A tryptophan sits on a strand beside a helix in our target, a KANL3/Tex30 alpha/beta hydrolase-like domain-containing protein from Actinomycetota. That strand and helix form the site for a 119-residue nanobody. Every structure and binding verdict here comes from computation, with no experimental measurement behind it.

Target sequence: MAEGLGAAGLVLVAYPLHAPGRPDKQRDEHFPAIEVPCLFVSGTRDTFGTPEELTAATASIAGPVTHVWVEGGRHELKGADEQVVAAARDWLGSLG

Starting nanobody: QVQLVESGGGLVQAGGSLRLSCGASGTSGPVYYMGWYRQASGKQRELVASITRSGNTNYADSVKGRFTISRDNAKNTVYLQMNSLKPEDTAVYYCKAAIYDRSTGTFYWGQGTQVTVSS

Folding the sequences together gives this model.
């Protein structure tokens, strides 16, 4: 069995789950095929997907999923660069 | 630490009913998403029903009208009422929950409970 490269993960910042106003048309059909660890970093006021919506959608991802929420953040995550970098760094450290 | 414990599975005749429960323990906060999945022998695990903290539900087409998901937020427990059971509902049923601590969260799985529907 080959090993090594299968430990890759995904960092998804402000994932656009759906267009604003279109929560019934979600971009999650490929989620069941994702088997690598995922980190989602999103704002709690992101109109492209609420925390509740993104949590429900990412439930279909086969691999481990971590959510980190930027309180008050909108889709652009204006002013949140340090929070996003810190979340990614901490998450990568948790992968060992 | 966090544990999800399913109960209520068993053997039942076609047309019968079962009620599954899944309790979350070891959590310091509310459980934001709870869902039931099932895996029949030789098949992939599939969503059966899910419910969010606000009460928004989702059902697989194959169970609509027969299964009802509900939750008790105070007990961090989700229920699946399964009516009009068919042999094709036979599977191991797993509970899945999203548990957040402040701004960080992840999903947990239970160990599963067997449901067998005989014709």
């Amino acid at each position: 069995m080959a090993e090594g490269l299968g430990a890759a993960g995904l960092v998804l910042v402000a994932y656009p789950l759906h267009a604003p106003g279109r929560p019934d048309k979600q971009r999650d059909e490929h989620f069941p095929a994702i088997e690598v660890p995922c980190l989602f970093v999103s704002g709690t006021r992101d109109t492209f997907g609420t925390p509740e919506e993104l949590t429900a959608a990412t439930a279909s991802i086969a691999g481990p999923v971590t959510h980190v929420w930027v309180e008050g953040g909108r889709h652009e995550l204006k002013g949140a660069d340090e929070q996003v970098v810190a979340a990614a760094r901490d998450w990568l450290g948790s992968l060992g | 630490q966090v544990q999800l414990v399913e109960s209520g599975g068993g053997l039942v005749q076609a047309g019968g009913s079962l009620r599954l429960s899944c309790g979350a323990s070891g959590t310091s906060g509310p459980v934001y998403y709870m869902g039931w999945y099932r895996q029949a022998s030789g098949k992939q695990r599939e969503l059966v029903a899910s419910i969010t903290r606000s009460g928004n539900t989702n059902y697989a087409d194959s169970v609509k009208g027969r299964f009802t998901i509900s939750r008790d937020n105070a007990k961090n427990t989700v229920y699946l009422q399964m009516n009009s059971l068919k042999p094709e509902d036979t599977a191991v049923y797993y509970c899945k929950a999203a548990i957040y601590d402040r701004s960080t969260g992840t999903f947990y799985w239970g160990q599963g409970t067997q449901v067998t529907v005989s014709s």

Numbering runs sequentially along each chain rather than following an antibody scheme. In the starting model, the binder's CDR3 lies along the target strand, forming backbone hydrogen bonds from S103 to W69 and from G105 to H67. Binder Y100 and F107 reach both strand and helix. Along the helix, binder Y33 rests on target A56 and A59, binder Y37 and K96 hydrogen-bond to the A59 backbone, and binder T52 and S54 hydrogen-bond to target E52. This design is the first lead, and each candidate adds binder mutations to the current lead.

The first candidate carries T106I and F107T, and the result is a large predicted loss of binding. In the lead, T106 hydrogen-bonds to the backbone of target V65, while F107 nestles against target T55, T58, A59, V65 and H67. The variant cannot be placed reliably. Threonine may be too small to replace the ring, though either mutation could be responsible.

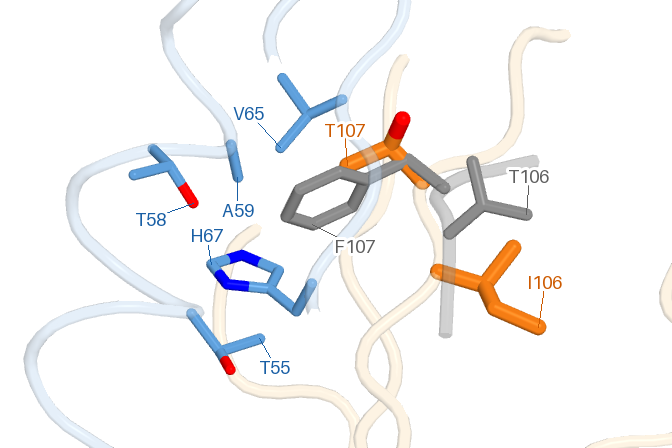
Binder F107T and T106I near target T55, T58, A59, V65 and H67, with old side chains gray, new ones orange and target residues blue. Only one of the repeated predictions is pictured each time, with dashes for its possible hydrogen bonds; only those that persist from model to model count as bonds in the text.

Taken together, K96W and Y100M appear to strongly disfavor predicted binding. Tryptophan lacks the amine that K96 offers the target's A59 backbone, and methionine lacks the hydroxyl suited to Y100's hydrogen bonds with target T55 and H67. No trustworthy complex emerges to show which matters more.

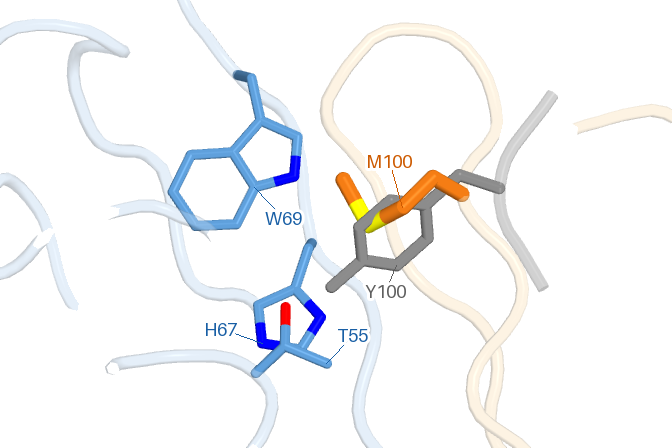
Binder Y100M, laid onto the earlier design's pose, beside target T55, H67 and W69.

Once Y100L and F107L are introduced, the modelled interaction weakens sharply. Both aromatic residues spanning the target's helix and strand become leucines, and the binder's position turns uncertain. Leucine is still greasy, so size or shape probably matters at one or both sites.

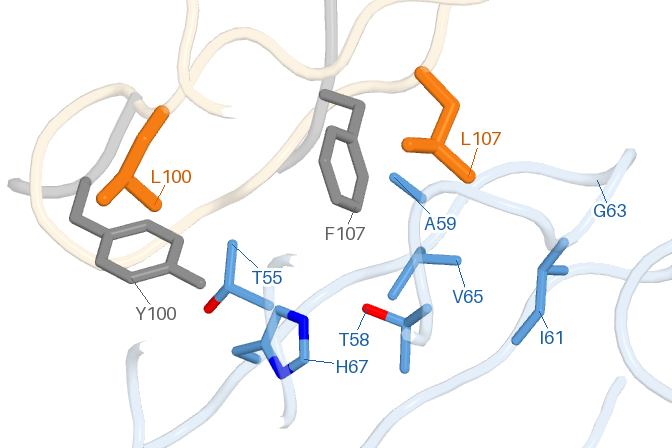
Binder F107L and Y100L among target residues including T55, T58, A59, V65 and H67.

Set against the current lead, the T104Y and F107L variant is predicted to bind far less well. T104 only grazes target T66, H67 and V68, whereas F107 is well packed. There is no dependable pose to inspect, but another loss involving F107 casts suspicion on removing its ring.

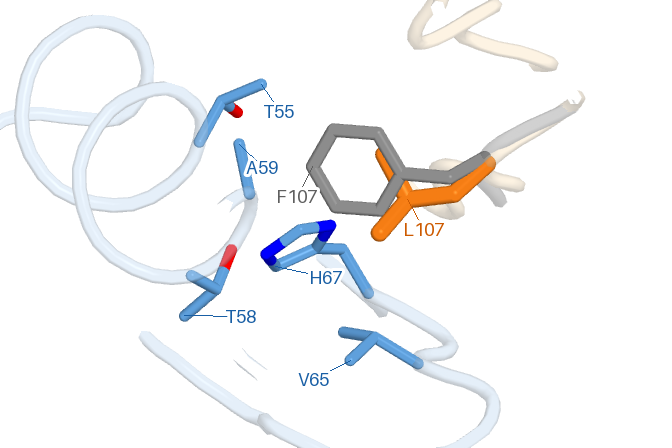
Binder F107L, laid onto the earlier design's pose, with target T55, T58, A59, V65 and H67.

For S103T with G105T, the result is a large predicted gain over the current lead. Both positions keep their backbone hydrogen bonds. Where glycine had no side chain, T105 now packs against target H67 and W69 and hydrogen-bonds to W69. Elsewhere, Y100 loses its hydrogen bond to target T55, and F107 its packing against H67. The new contacts suggest T105 is the main contributor, though the pair is not tested separately. Both mutations carry forward.

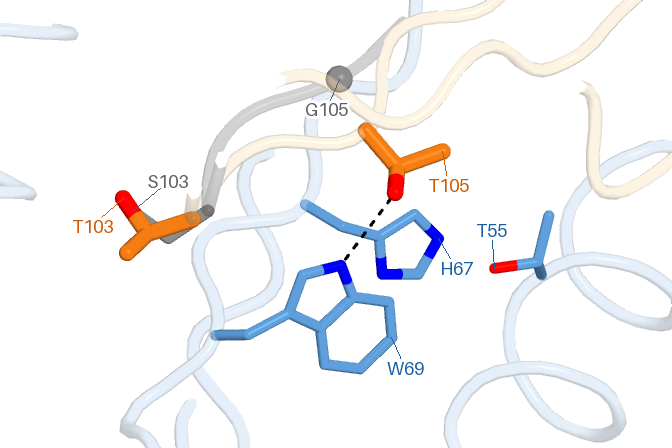
Binder G105T and S103T beside target T55, H67 and W69.

As a pair, Y33V and T104K appear to weigh heavily against computed binding. In CDR1, V33 touches target T55 instead of covering A56 and A59, and neighboring Y32 picks up target P51. K104 leans on target V68. These new contacts may be poor compensation for a broad ring lying over small alanines.

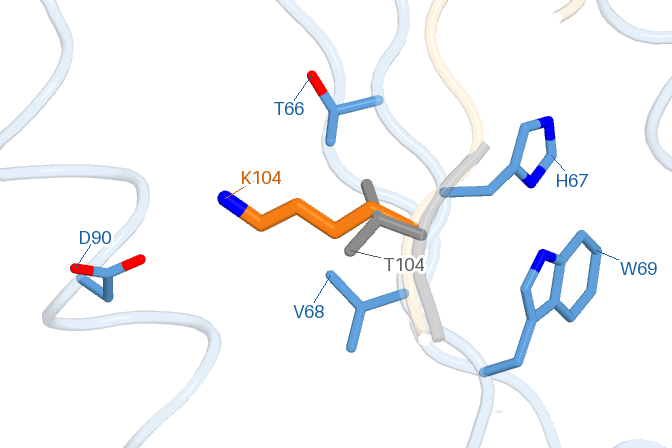
Binder T104K with target T66, H67, V68, W69 and D90.

With T103Y and T104Y in place, the predicted interaction persists at about the same strength. Y103 keeps the backbone bond to target W69 and reaches target E71, while Y104 settles against V68. Large rings evidently fit here, but the added contact brings no clear benefit, so the lead stays.

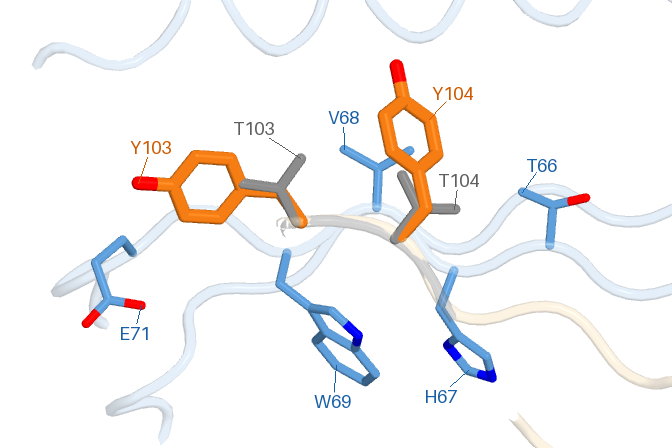
Binder T103Y and T104Y along target T66, H67, V68, W69 and E71.

Compared with the current lead, the S54L and F107A variant has far inferior predicted binding. Leucine removes the hydroxyl that S54 presents to target E52, and alanine leaves only a methyl group where F107 meets helix and strand. Either could explain why the model finds no convincing arrangement.

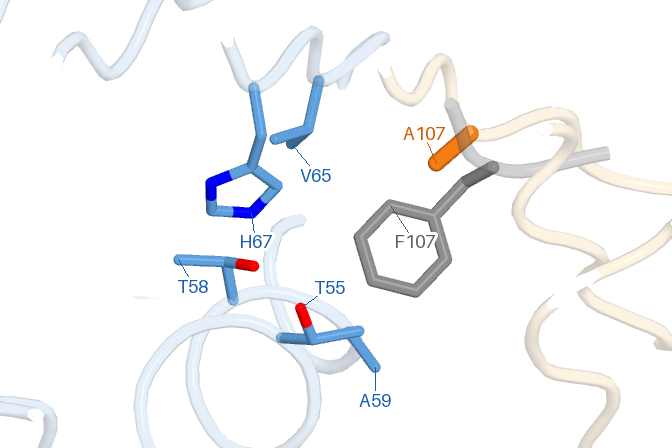
Binder F107A facing target T55, T58, A59, V65 and H67.

The next candidate combines Y33P and T103K, and computed binding falls steeply, with no reliable pose. Proline removes the ring over target A56 and A59 and constrains the CDR1 backbone. Position 103 holds target W69 through its main chain, so Y33P seems the likelier cause, although lysine is not cleared.

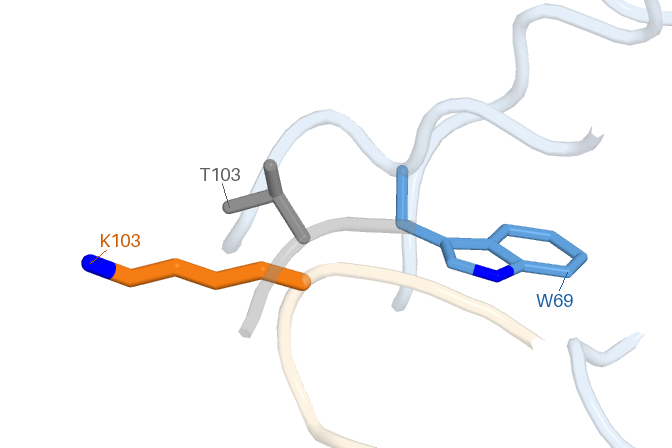
Binder T103K next to target W69.

Together, Y33R and Y100L look strongly unfavorable for predicted binding. Arginine puts a flexible, charged side chain over the target's A56 and A59, plausibly a poor match for their methyl groups. Y100, by now, packs only against target W69. The complex is too uncertain to reveal what either replacement does.

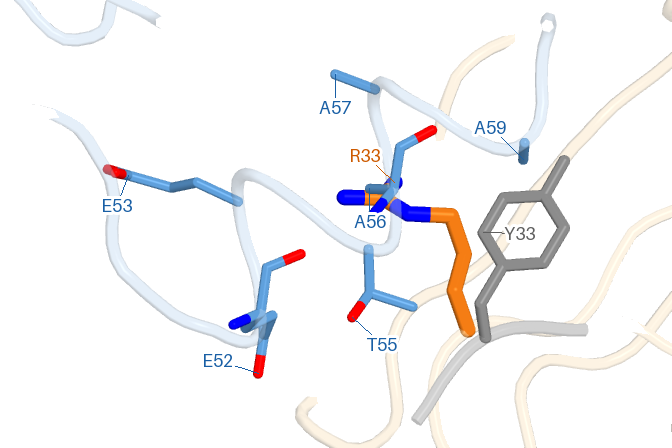
Binder Y33R, laid onto the earlier design's pose, near target E52, E53, T55, A56, A57 and A59.

Once Y33N and K96I go in, the modelled interaction becomes much weaker, and no clear pose survives. Both original residues meet target A59. Asparagine offers less packing surface than tyrosine, and isoleucine's side chain cannot donate a hydrogen bond, so the pair probably loosens the hold on that end of the helix.

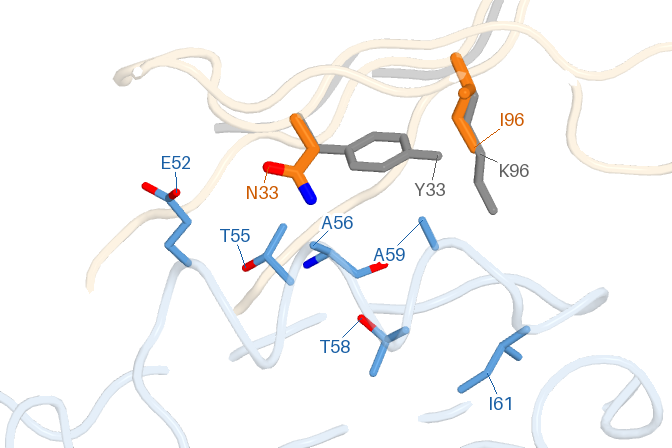
Binder K96I and Y33N, laid onto the earlier design's pose, near target residues including T55, A56, T58 and A59.

The N56R and Y100L variant is set against the current lead, and its predicted binding is far superior. Binder N56, in CDR2, only brushes target E52, and R56 makes no lasting target contact. L100 merely skims W69, where tyrosine packed. Meanwhile, binder S54 gains a backbone hydrogen bond to E52.

Arginine's positive charge may suit the acidic patch at target E52 and E53, but the direct contacts do not explain so large a gain. Y100 is clearly dispensable in this setting, which points toward Y33R as the trouble in the earlier Y33R and Y100L pair. This candidate becomes the lead.

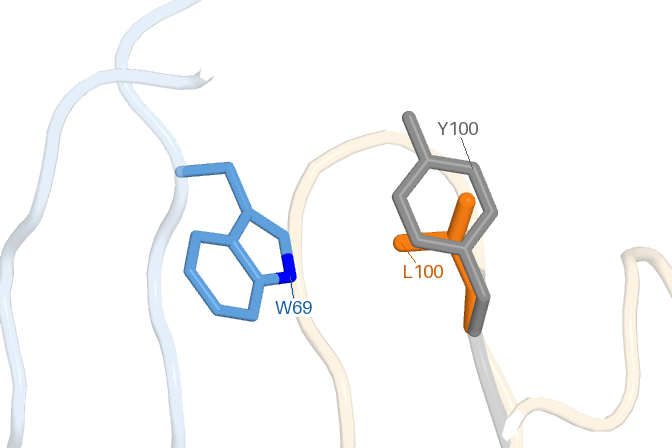
Binder Y100L beside target W69.

For T105V with T106S, the outcome is a large loss in predicted binding. Position 106 stays in faint contact with target V65. V105 keeps the backbone bond to target H67 and packs against that residue, but loses both the hydrogen bond and the packing with W69. Valine is nearly threonine's shape, with a methyl in place of the hydroxyl, so that hydroxyl is probably valuable, though T106S may contribute.

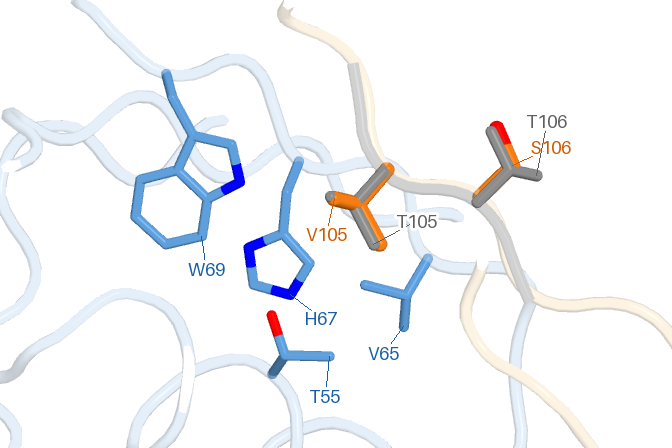
Binder T105V and T106S with target T55, V65, H67 and W69.

Taken jointly, A98T and T103I appear to disfavor modelled binding by a wide margin. A98 sits at the fringe of target T55, and T103 pairs with the W69 backbone. Extra bulk at 98 might crowd the loop, but without a credible pose the cause stays open.

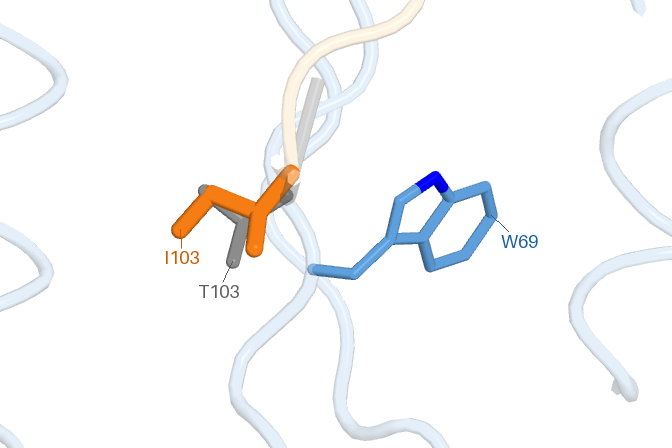
Binder T103I next to target W69.

When Y32H and F107M are introduced, the predicted interaction weakens greatly and the binder's placement becomes doubtful. In the current lead, Y32 rests against target T55, and F107 against T55, T58, A59 and V65. Flexible methionine may be a poor substitute for a flat ring, though the histidine could also play a part.

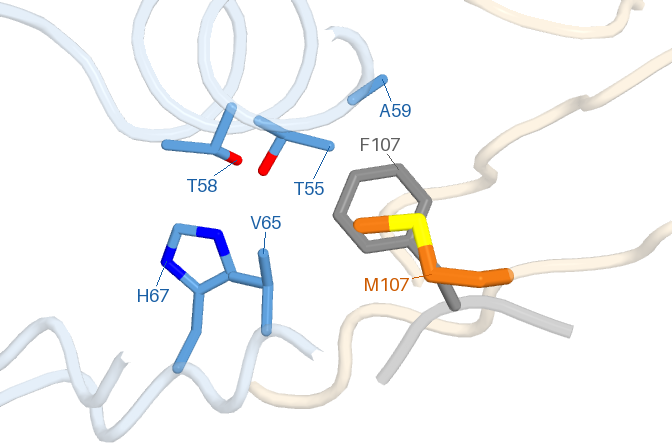
Binder F107M among target T55, T58, A59, V65 and H67.

Beside the current lead, the Y32T and T104I variant shows better predicted binding. T32 retains only a glancing contact with target T55, and I104 skirts target T66 through W69 as lightly as threonine did. Isoleucine favors extended backbones, but so does threonine, and the contacts leave this gain unexplained. Both mutations join the lead.

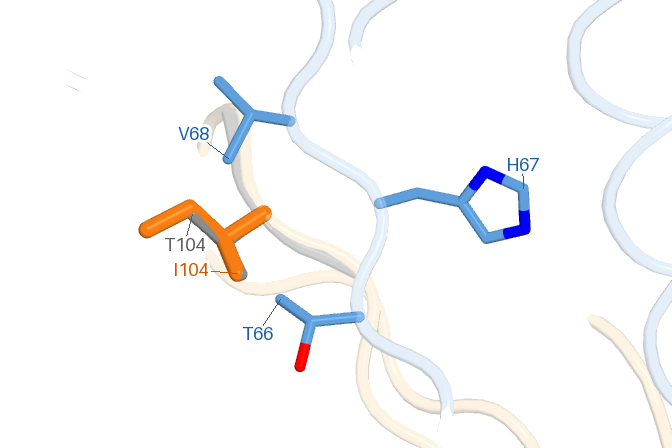
Binder T104I alongside target T66, H67 and V68.

With A98Q and I104V, the result is a large predicted loss relative to the current lead. Unlike alanine, Q98 hydrogen-bonds to target T55 and packs against it, and binder Y33 also gains contact there. V104 remains peripheral. However, T105 no longer packs against target H67 and W69, suggesting that the extra contact with the helix comes at the expense of the fit along the strand.

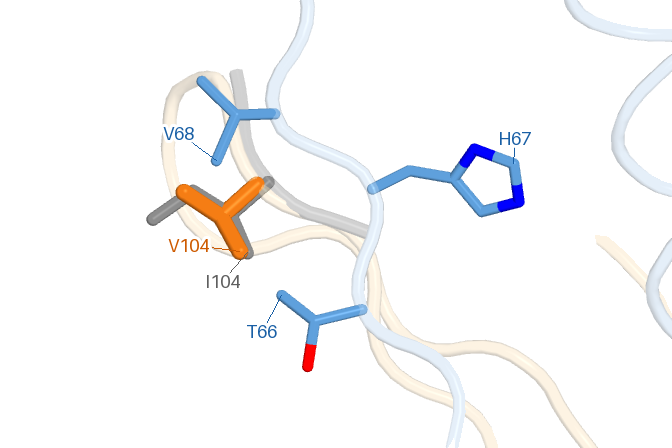
Binder I104V alongside target T66, H67 and V68.

The best design overall carries Y32T, N56R, Y100L, S103T, T104I and G105T. It is predicted to bind far better than the starting nanobody, and its interface is modelled with confidence.

Final sequence: QVQLVESGGGLVQAGGSLRLSCGASGTSGPVTYMGWYRQASGKQRELVASITRSGRTNYADSVKGRFTISRDNAKNTVYLQMNSLKPEDTAVYYCKAAILDRTITTFYWGQGTQVTVSS

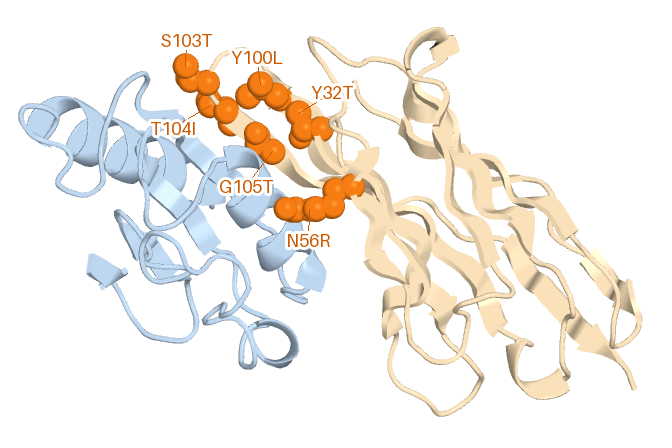
The whole final complex, with the target pale blue, the binder pale orange and side chains that differ from the start as orange spheres.

The predictions favor a binder that holds the strand and helix together. Along the strand, binder positions 103 and 105 pair backbone to backbone with target W69 and H67. Threonine is the preferred residue among those tried at 105, adding compact packing and a hydrogen bond to the tryptophan. Positions 103 and 104 can accommodate larger side chains, though extra contact there need not help.

Between strand and helix, the predictions favor phenylalanine at binder 107. On the helix, they favor tyrosine at binder 33 over target A56 and A59, the donors Y37 and K96 at the A59 backbone, and the small hydroxyl-bearing T52 and S54 at target E52. Binder R56 with L100, and T32 with I104, are worth keeping as pairs, even though they make little direct contact.

The changes to avoid are replacing binder F107, Y33 or K96 and removing the hydroxyl at 54 or 105. Every candidate that does so fares far worse in the predictions, as do both that enlarge A98, although each carries a second mutation that may share the blame. A new contact looks worthwhile only if the fit against target H67 and W69 survives it.